# Mutating a minibinder against an LprI-domain protein from Lysobacter defluvii

The starting design is a helical, 70-residue minibinder against the lysozyme inhibitor LprI N-terminal domain-containing protein of Lysobacter defluvii. All structures and changes in binding here come from computation, not experiment.

Target sequence: MAAGALLVLAANLHAQDIGSDWPEGSSMHTLHMESKRLDSAHAALSDAHAGLLARLERMGGGAPVLAGEVALHHERWVAYRKADCELSGTLTGAGGAWPAVHGLTCERTQVENRARAVDTVRRCLEGLPPDHARFEQLECLEGLVDGFDHGY

Starting binder: PAEVVAFLRSKGLPVTRVGAVDAMFALEALAEENPGDDEVQEQASTLFDLFQRLLMAGEFDDEDAEERLA

Modelled complex:
């Protein structure tokens, strides 16, 4: 009975009550800061990933097939990260918005780390000479794989 | 999850991470402004928790969020 009425009542809240100054150190202030930082982190990863795919597609030979495999790997990494960070937030056990703070901090850290790894791979490929061998492409891509065995 | 999109639209907030955080603030303020209203308290808390769970799950991370959640 009351659910529809509450939704209508909540609809009457003014937009100017949103985004007000938060007490420093509060979970809501921290959540706001992490949310904004996460926008930058995602932009960096998106740009690095798109640049890597574009580079692979330009290189010829078997590189377009590698672009497809790299794109699929990225999709699976995103799915893993979401699960990992959702659990991180859930395991917080604190009240208020602290579960969301921990979940978004987890996400920001992983996205930032991934963006650096992907950008490093892209720069490795861009540094290859025009007559490089295919194994040199593969060596650059090793940085996408956690725990890749560089020896044997 | 349609409830979160409906609330965001009613407040003129985007279906984004920042919009969801602003919605959580608005729900907390609604509860504070209505201390004797048990129905407001319960419903605000329920929707606050739903926004939080969706945030942690990354459900506001992409441009398809509005379509997916609606």
């Amino acid at each position: 009975m009351a659910a529809g009425a509450l939704l209508v009542l909540a609809a009457n809240l003014h937009a100017q009550d949103i985004g007000s100054d938060w007490p420093e150190g509060s979970s809501m202030h921290t959540l706001h800061m992490e949310s904004k930082r996460l926008d930058s982190a995602h932009a960096a990863l998106s740009d690095a990933h798109a640049g890597l795919l574009a580079r692979l597609e330009r290189m010829g030979g078997g590189a377009p097939v590698l672009a497809g495999e790299v794109a699929l790997h990225h999709e699976r990494w995103v799915a893993y990260r979401k699960a990992d960070c959702e659990l991180s937030g859930t395991l917080t056990g604190a009240g208020g918005a602290w579960p969301a703070v921990h979940g978004l901090t987890c996400e920001r850290t992983q996205v930032e780390n991934r963006a650096r790894a992907v950008d490093t791979v892209r720069r490795c490929l861009e540094g290859l000479p025009p007559d490089h061998a295919r194994f040199e492409q593969l060596e650059c891509l090793e940085g996408l794989v956690d725990g890749f065995d560089h020896g044997y | 999850p349609a409830e979160v999109v409906a609330f965001l639209r009613s407040k003129g907030l985007p279906v984004t991470r920042v919009g969801a955080v602003d919605a959580m603030f608005a729900l907390e303020a609604l509860a504070e402004e209505n201390p004797g209203d048990d129905e407001v308290q319960e419903q605000a808390s329920t929707l606050f928790d739903l926004f939080q769970r969706l945030l942690m799950a990354g459900e506001f991370d992409d441009e398809d969020a509005e379509e997916r959640l609606a």

On the binder's second helix, Arg17 forms a salt bridge with target Asp39, while Val21, Met24 and Phe25 cover a patch that includes target Ile18, Trp22 and Leu31. The third helix lies across target Gly96 to Ala100, and the binder's Asp61 pairs with target Arg81.

Each design mutates the best binder so far, called the parent, and its mutations carry forward only if it becomes the new parent.

## Gln52 to Glu

Q: Binder Gln52 hydrogen-bonds to the backbone of target Gly96 and Ala100. What happens with Glu?

A: Predicted affinity decreases. Glu keeps the bond to Ala100 but loses the one to Gly96, probably because a carboxylate, unlike an amide, cannot donate a hydrogen bond.

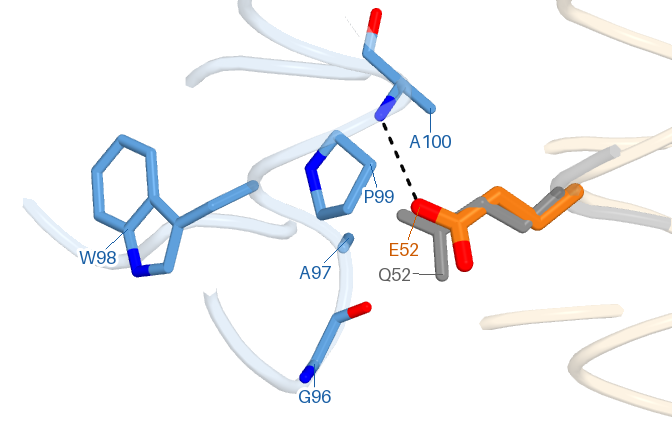
Gln52 to Glu near target Gly96 and Ala100, with the old side chain gray, the new one orange and target residues blue. The close-ups each come from a single predicted structure, whose polar contacts are dashed; only those that persist from model to model count as bonds in the text.

## Ala6 to Glu, Glu28 to Met, Ala29 to Lys

Q: Binder Glu28 grazes target Met28, while Ala6 and Ala29 make no steady contact. How do Glu6, Met28 and Lys29 fare together?

A: The design outperforms the parent in silico and replaces it. The binder's Met28 packs against target Trp22 and Met28, Lys29 forms a salt bridge with target Asp17, and Glu6 stays unengaged. Hydrophobic packing and charge pairing may both help.

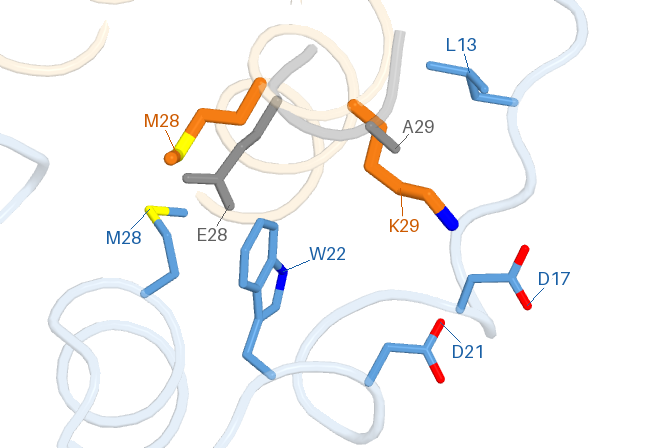
Glu28 to Met and Ala29 to Lys, with target Asp17, Trp22 and Met28.

## Glu33 to Asn, Gln43 to Arg, Ala57 to Phe

Q: Binder Gln43 touches target Leu6, Ala57 touches target Glu86, and Glu33 has no steady partner. What do Asn33, Arg43 and Phe57 do?

A: Predicted affinity decreases sharply. Arg43 loses Leu6, Asn33 finds no partner, and Phe57 still meets Glu86. Nearby salt bridges rearrange, perhaps to accommodate the ring.

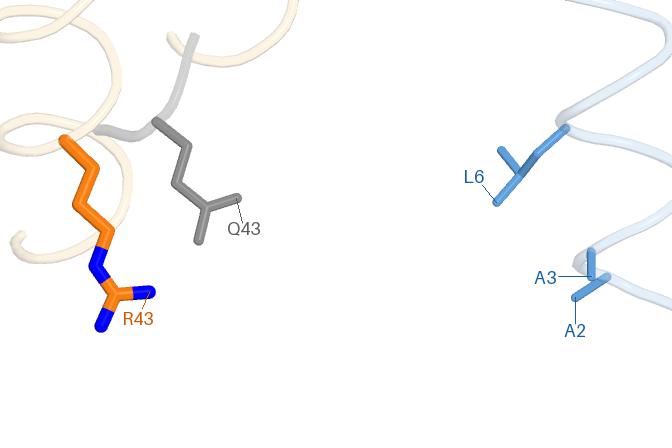
Gln43 to Arg beside target Leu6.

## Glu39 to Tyr, Ala57 to Asp

Q: Binder Glu39 has no steady contact, and Ala57 rests on target Glu86. What if they become Tyr and Asp?

A: The predicted effect is strongly negative. Tyr39 reaches target Ala5, but Asp57 puts a negative charge beside Glu86, and repulsion plausibly contributes.

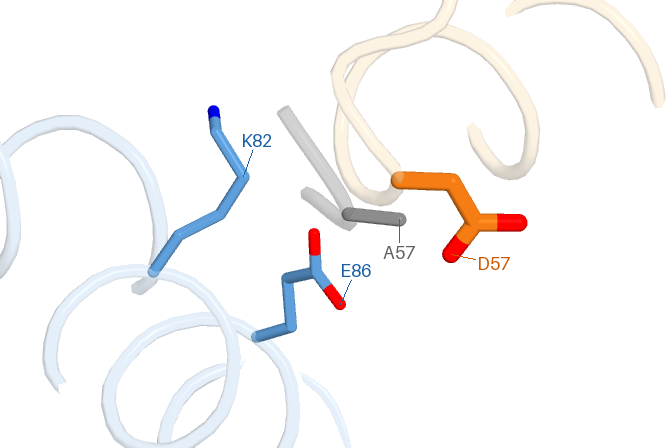
Ala57 to Asp near target Lys82 and Glu86.

## Val18 to Ser, Phe25 to Ala

Q: Binder Val18 brushes target Ser35 and Asp39, and Phe25 lies against target Ile18 and Trp22. How do Ser18 and Ala25 compare?

A: The pair is superior by the score, giving a new parent. Ser18 hardly engages, Ala25 keeps Trp22, and binder Met24 gains target Met28. Less bulk may let the helix settle, though neither mutation is tried alone.

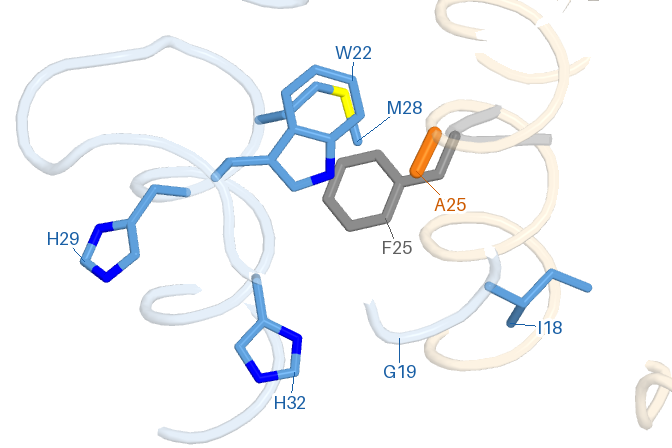
Phe25 to Ala beside target Ile18 and Trp22.

## Ser10 to Trp

Q: Binder Ser10 only skims target Ala10. What does Trp do here?

A: It underperforms in silico. The ring packs on target Leu6 and Ala10, but binder Lys11 and Leu30 lose interactions with target Leu13. Added bulk may disturb its neighbors.

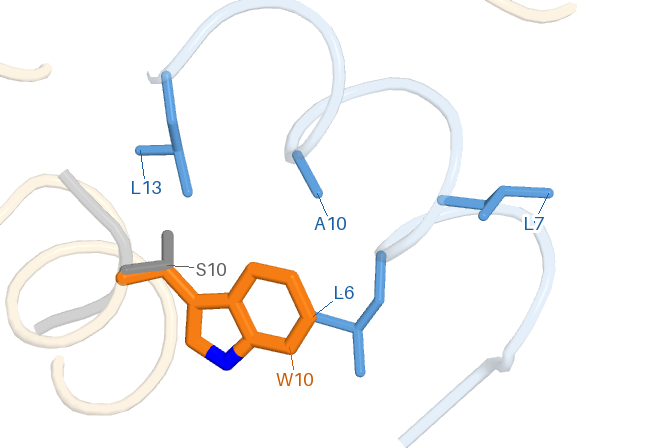
Ser10 to Trp near target Leu6, Ala10 and Leu13.

## Met28 to Tyr

Q: The binder's Met28 sits against target Trp22 and Met28. What about Tyr?

A: Predicted affinity is essentially unchanged, and the parent stays. Tyr keeps Trp22 but loses target Met28, suggesting some latitude for a large, mostly nonpolar side chain.

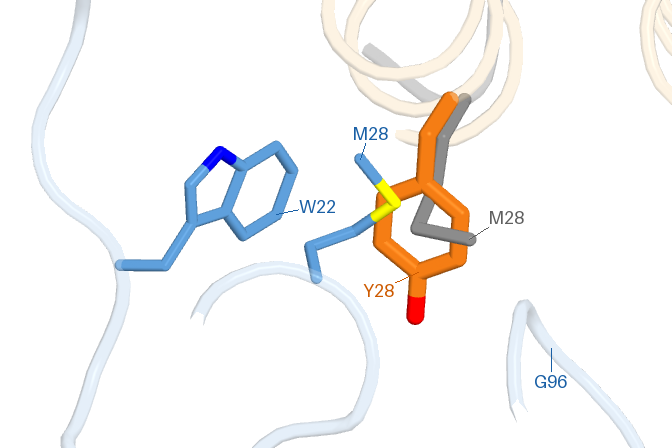
Met28 to Tyr with target Trp22, Met28 and Gly96.

## Arg17 to Lys

Q: Besides pairing with target Asp39, binder Arg17 packs on target Ser35, Leu38 and Leu104. How does Lys compare?

A: Lys is predicted to destabilize the complex. The salt bridge survives but the packing disappears, so arginine's reach and flat guanidinium group seem to matter beyond its charge.

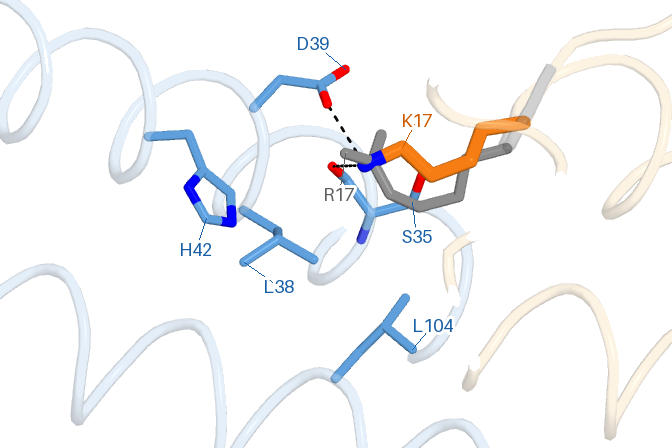
Arg17 to Lys among target Ser35, Leu38, Asp39 and Leu104.

## Ser10 to Phe, Arg17 to Lys, Phe48 to Tyr

Q: Binder Ser10 grazes target Ala10, Arg17 pairs with target Asp39, and Phe48 covers target Gly96 and Ala97. What follows from Phe10, Lys17 and Tyr48?

A: The design is far inferior by the score. Tyr48 hydrogen-bonds to the backbone of Gly96 and Ala97, but Phe10 has no steady contact and Lys17 trades Asp39 for target Glu107. Lys17's earlier showing makes it a likely contributor.

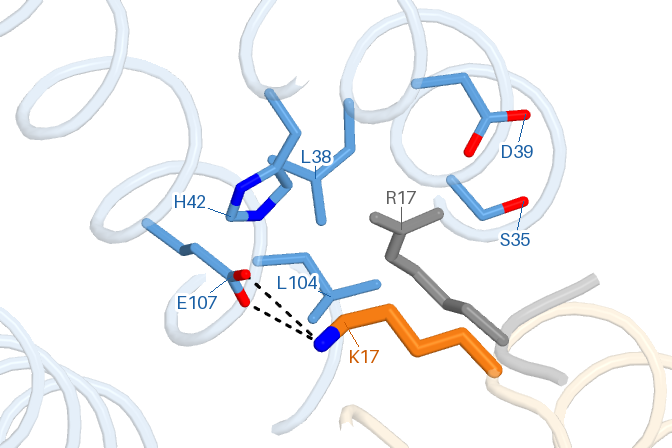
Arg17 to Lys with target Asp39 and Glu107.

## Phe7 to Tyr, Arg17 to His, Asp62 to Asn

Q: Binder Phe7 touches target Ala10, while Arg17 and Asp62 pair with target Asp39 and Lys82, respectively. How do Tyr7, His17 and Asn62 perform?

A: Predicted affinity decreases, and the pose shifts. His17 packs broadly and hydrogen-bonds to Asp39, but Tyr7 and Asn62 disengage. Losing the salt bridges may outweigh the gains.

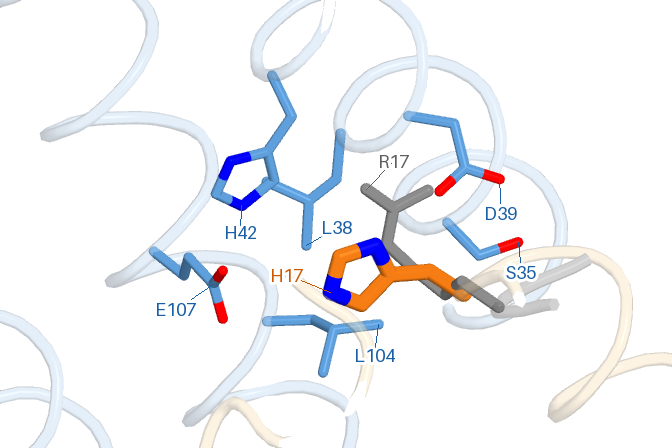
Arg17 to His near target Asp39 and His42.

## Asp22 to His

Q: Binder Asp22 lies against target Ile18. What changes with His?

A: His is predicted to stabilize the complex, and this design becomes the parent. It keeps Ile18, while binder Ala25 gains target Gln16 and Ile18, and Ala26 gains target Leu13. A largely neutral ring probably suits the nonpolar Ile18 better than a carboxylate does.

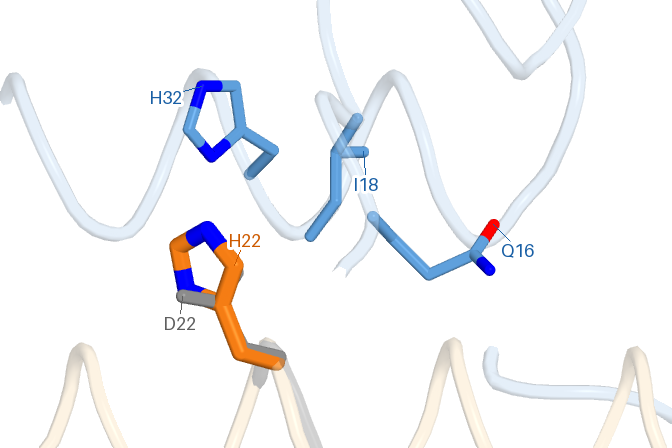
Asp22 to His beside target Gln16, Ile18 and His32.

## Glu6 to Lys, Lys29 to Met

Q: Binder Glu6 brushes target Leu6, and Lys29 now packs on target Gln16 and Trp22. What is the effect of Lys6 and Met29?

A: The predicted effect is negative. Lys6 has no steady contact, and Met29 keeps only Trp22. Binder Ala25 also loses Gln16, so a looser hold on that loop may be responsible.

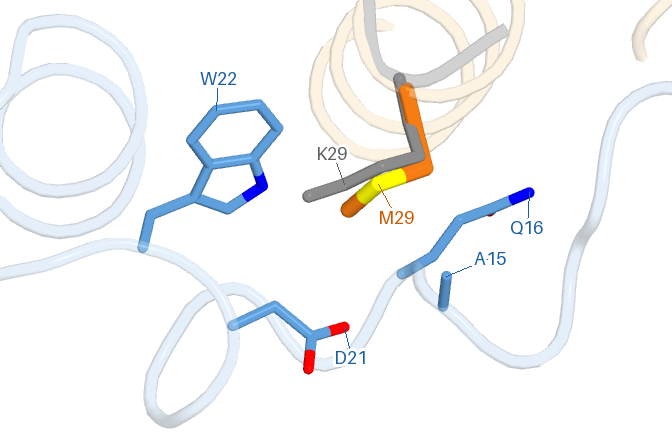
Lys29 to Met near target Gln16 and Trp22.

## His22 to Glu, Met56 to Asn, Ala57 to His

Q: Binder His22 meets target Ile18, Met56 spans target Gly89, Pro99 and Ala100, and Ala57 touches target Glu86. Where do Glu22, Asn56 and His57 lead?

A: The design underperforms heavily in silico. Glu22 gains backbone hydrogen bonds but approaches the like-charged target Asp17. Asn56 exchanges its packing for a bond to the Pro99 backbone, and His57 stays on Glu86. Repulsion and lost packing are both plausible costs.

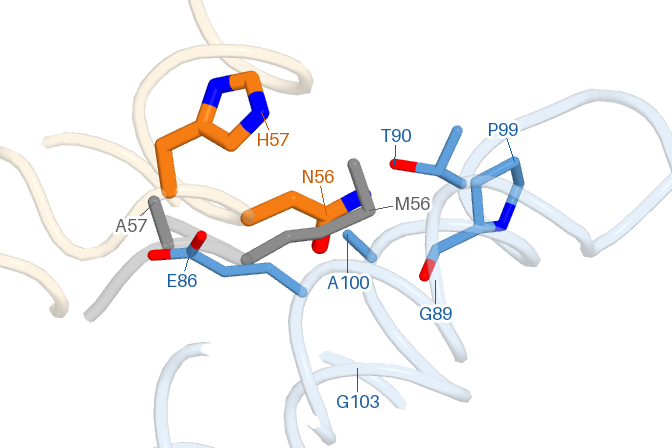
Met56 to Asn and Ala57 to His, with target Glu86, Gly89, Pro99 and Ala100.

## Phe7 to Leu, Ala26 to Glu, Gln52 to Leu

Q: Binder Phe7 and Ala26 both contact target Leu13, and Gln52 bonds to the backbone of target Gly96 and Ala100. How do Leu7, Glu26 and Leu52 score?

A: Predicted affinity decreases steeply. Leu7 and Glu26 both leave Leu13, and Leu52, unable to hydrogen-bond through its side chain, merely touches Ala100. Any of these losses could matter.

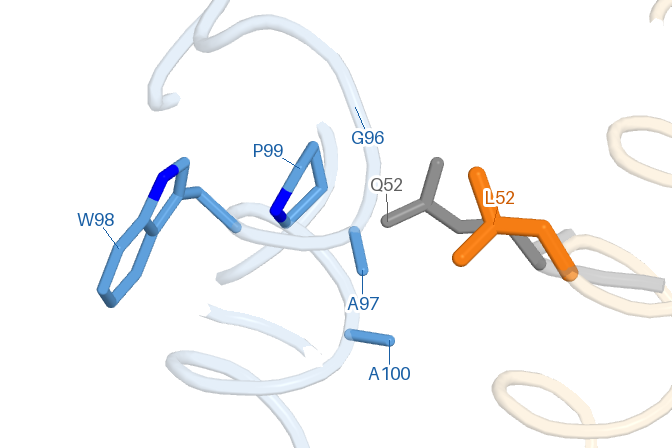
Gln52 to Leu near target Gly96, Pro99 and Ala100.

## Ala25 to Phe, Met28 to Gln, Gln43 to Glu

Q: Binder Ala25 touches target Gln16, Ile18 and Trp22, binder Met28 touches target Trp22, Met28 and Gly96, and Gln43 skims the target's first helix. What about Phe25, Gln28 and Glu43?

A: The combination is inferior by the score. Phe25 swaps Gln16 for target Met28, Gln28 nearly disengages, and Glu43 stays peripheral. Thinner packing around Trp22 is a possible cause.

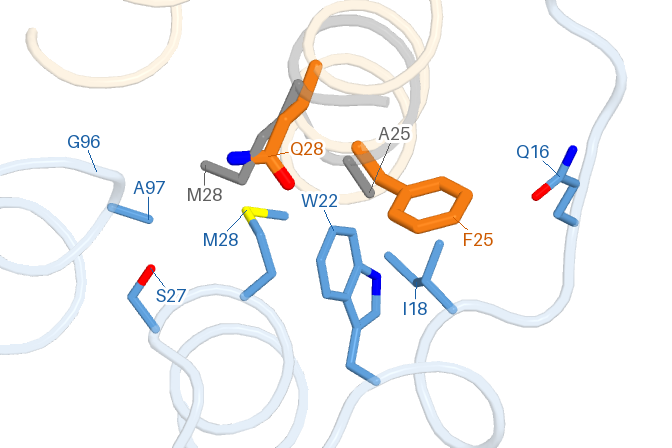
Ala25 to Phe and Met28 to Gln, around target Trp22 and Met28.

## Phe7 to Tyr, Val21 to Leu

Q: Binder Phe7 rests on target Leu13, and Val21 on target Leu31 and His32. What do Tyr7 and Leu21 bring?

A: They are predicted to destabilize the complex substantially. Tyr7 loses steady contact, and Leu21 keeps only Leu31. Compact valine may fit better, but the two effects cannot be separated.

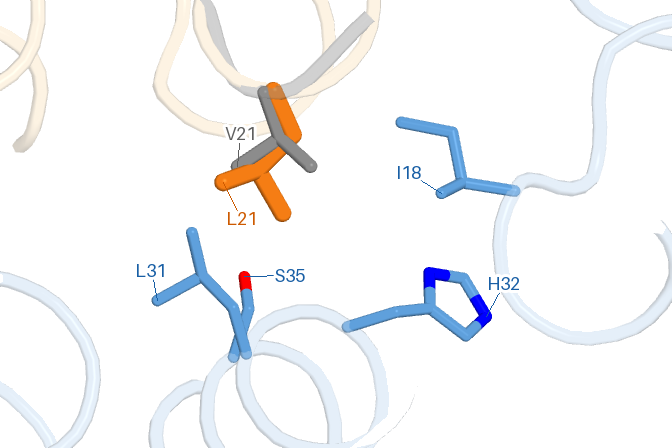
Val21 to Leu near target Leu31 and His32, with the old binder laid onto the new pose.

## Met24 to Leu, Ala26 to Leu, Asp61 to Leu

Q: Binder Met24 packs on target Met28 and Leu31, Ala26 touches target Leu13, and Asp61 pairs with target Arg81 near the like-charged Glu107. What if all become Leu?

A: The predicted effect is markedly negative. Leu24 loses Leu31, Leu26 moves to target Ala15 and Ile18, and Leu61 forfeits the salt bridge. The added hydrophobicity apparently cannot compensate.

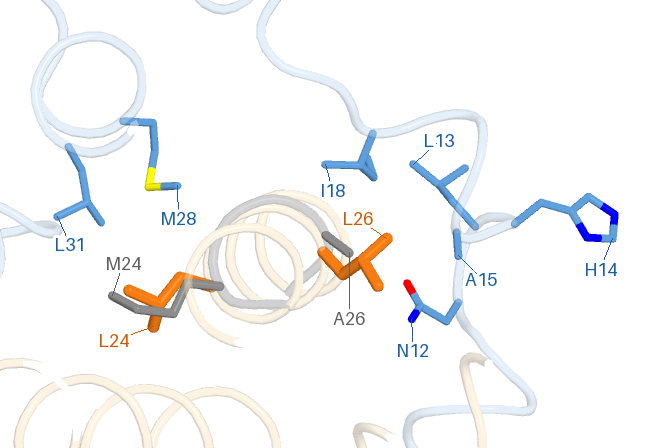
Ala26 to Leu and Met24 to Leu, with target Leu13, Ala15, Ile18, Met28 and Leu31.

## Gln52 to Phe

Q: Binder Gln52 packs on target Pro99 and Ala100 and hydrogen-bonds to the backbone there and at Gly96. How does Phe fare?

A: It underperforms severely in silico, and the binder cannot be placed reliably. New contacts are therefore unknown, but a bulky ring presumably cannot replace the amide's bonds.

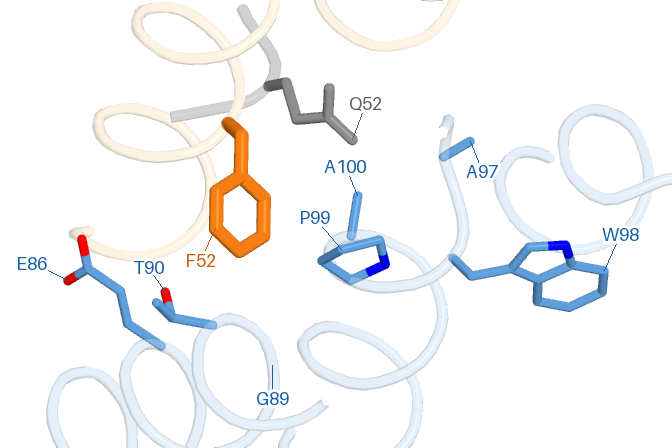
Gln52 to Phe near target Ala97, Pro99 and Ala100.

## The best design

The best design carries Ala6 to Glu, Val18 to Ser, Asp22 to His, Phe25 to Ala, Glu28 to Met and Ala29 to Lys. It far outperforms the start in silico, with a confidently modelled interface.

Final binder: PAEVVEFLRSKGLPVTRSGAVHAMAALMKLAEENPGDDEVQEQASTLFDLFQRLLMAGEFDDEDAEERLA

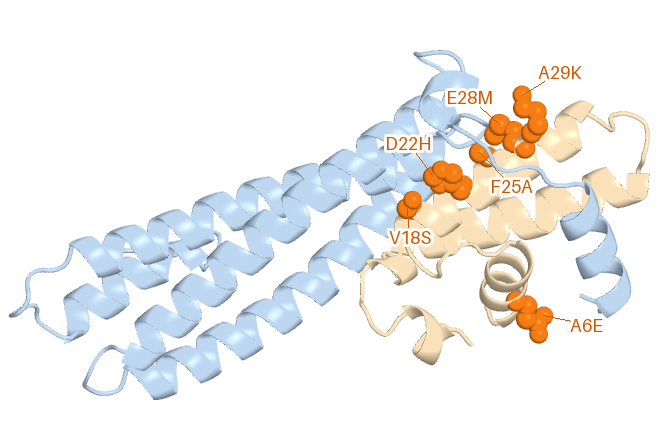
The final complex, with the target pale blue, the binder pale orange and side chains that differ from the start as orange spheres.

## What this target wants

Single mutations give the firmest evidence. The predictions favor binder Gln52 for hydrogen bonding to the backbone of target Gly96 and Ala100, Arg17 for combining packing with a salt bridge to target Asp39, and His22 over Asp against target Ile18. Binder position 28 accepts Met or Tyr beside target Trp22.

Grouped mutations more tentatively favor binder Phe7 on target Leu13, Val21 and Met24 on target Leu31, small residues at 25 and 26, Lys29 by target Gln16, and Met56 on target Pro99. Binder Asp61 and Asp62 complement target Arg81 and Lys82.

The predictions argue against replacing binder Gln52 or Arg17, adding bulk at position 10, and placing acids at 22. Less certainly, they disfavor large or acidic residues at 57, opposite target Glu86.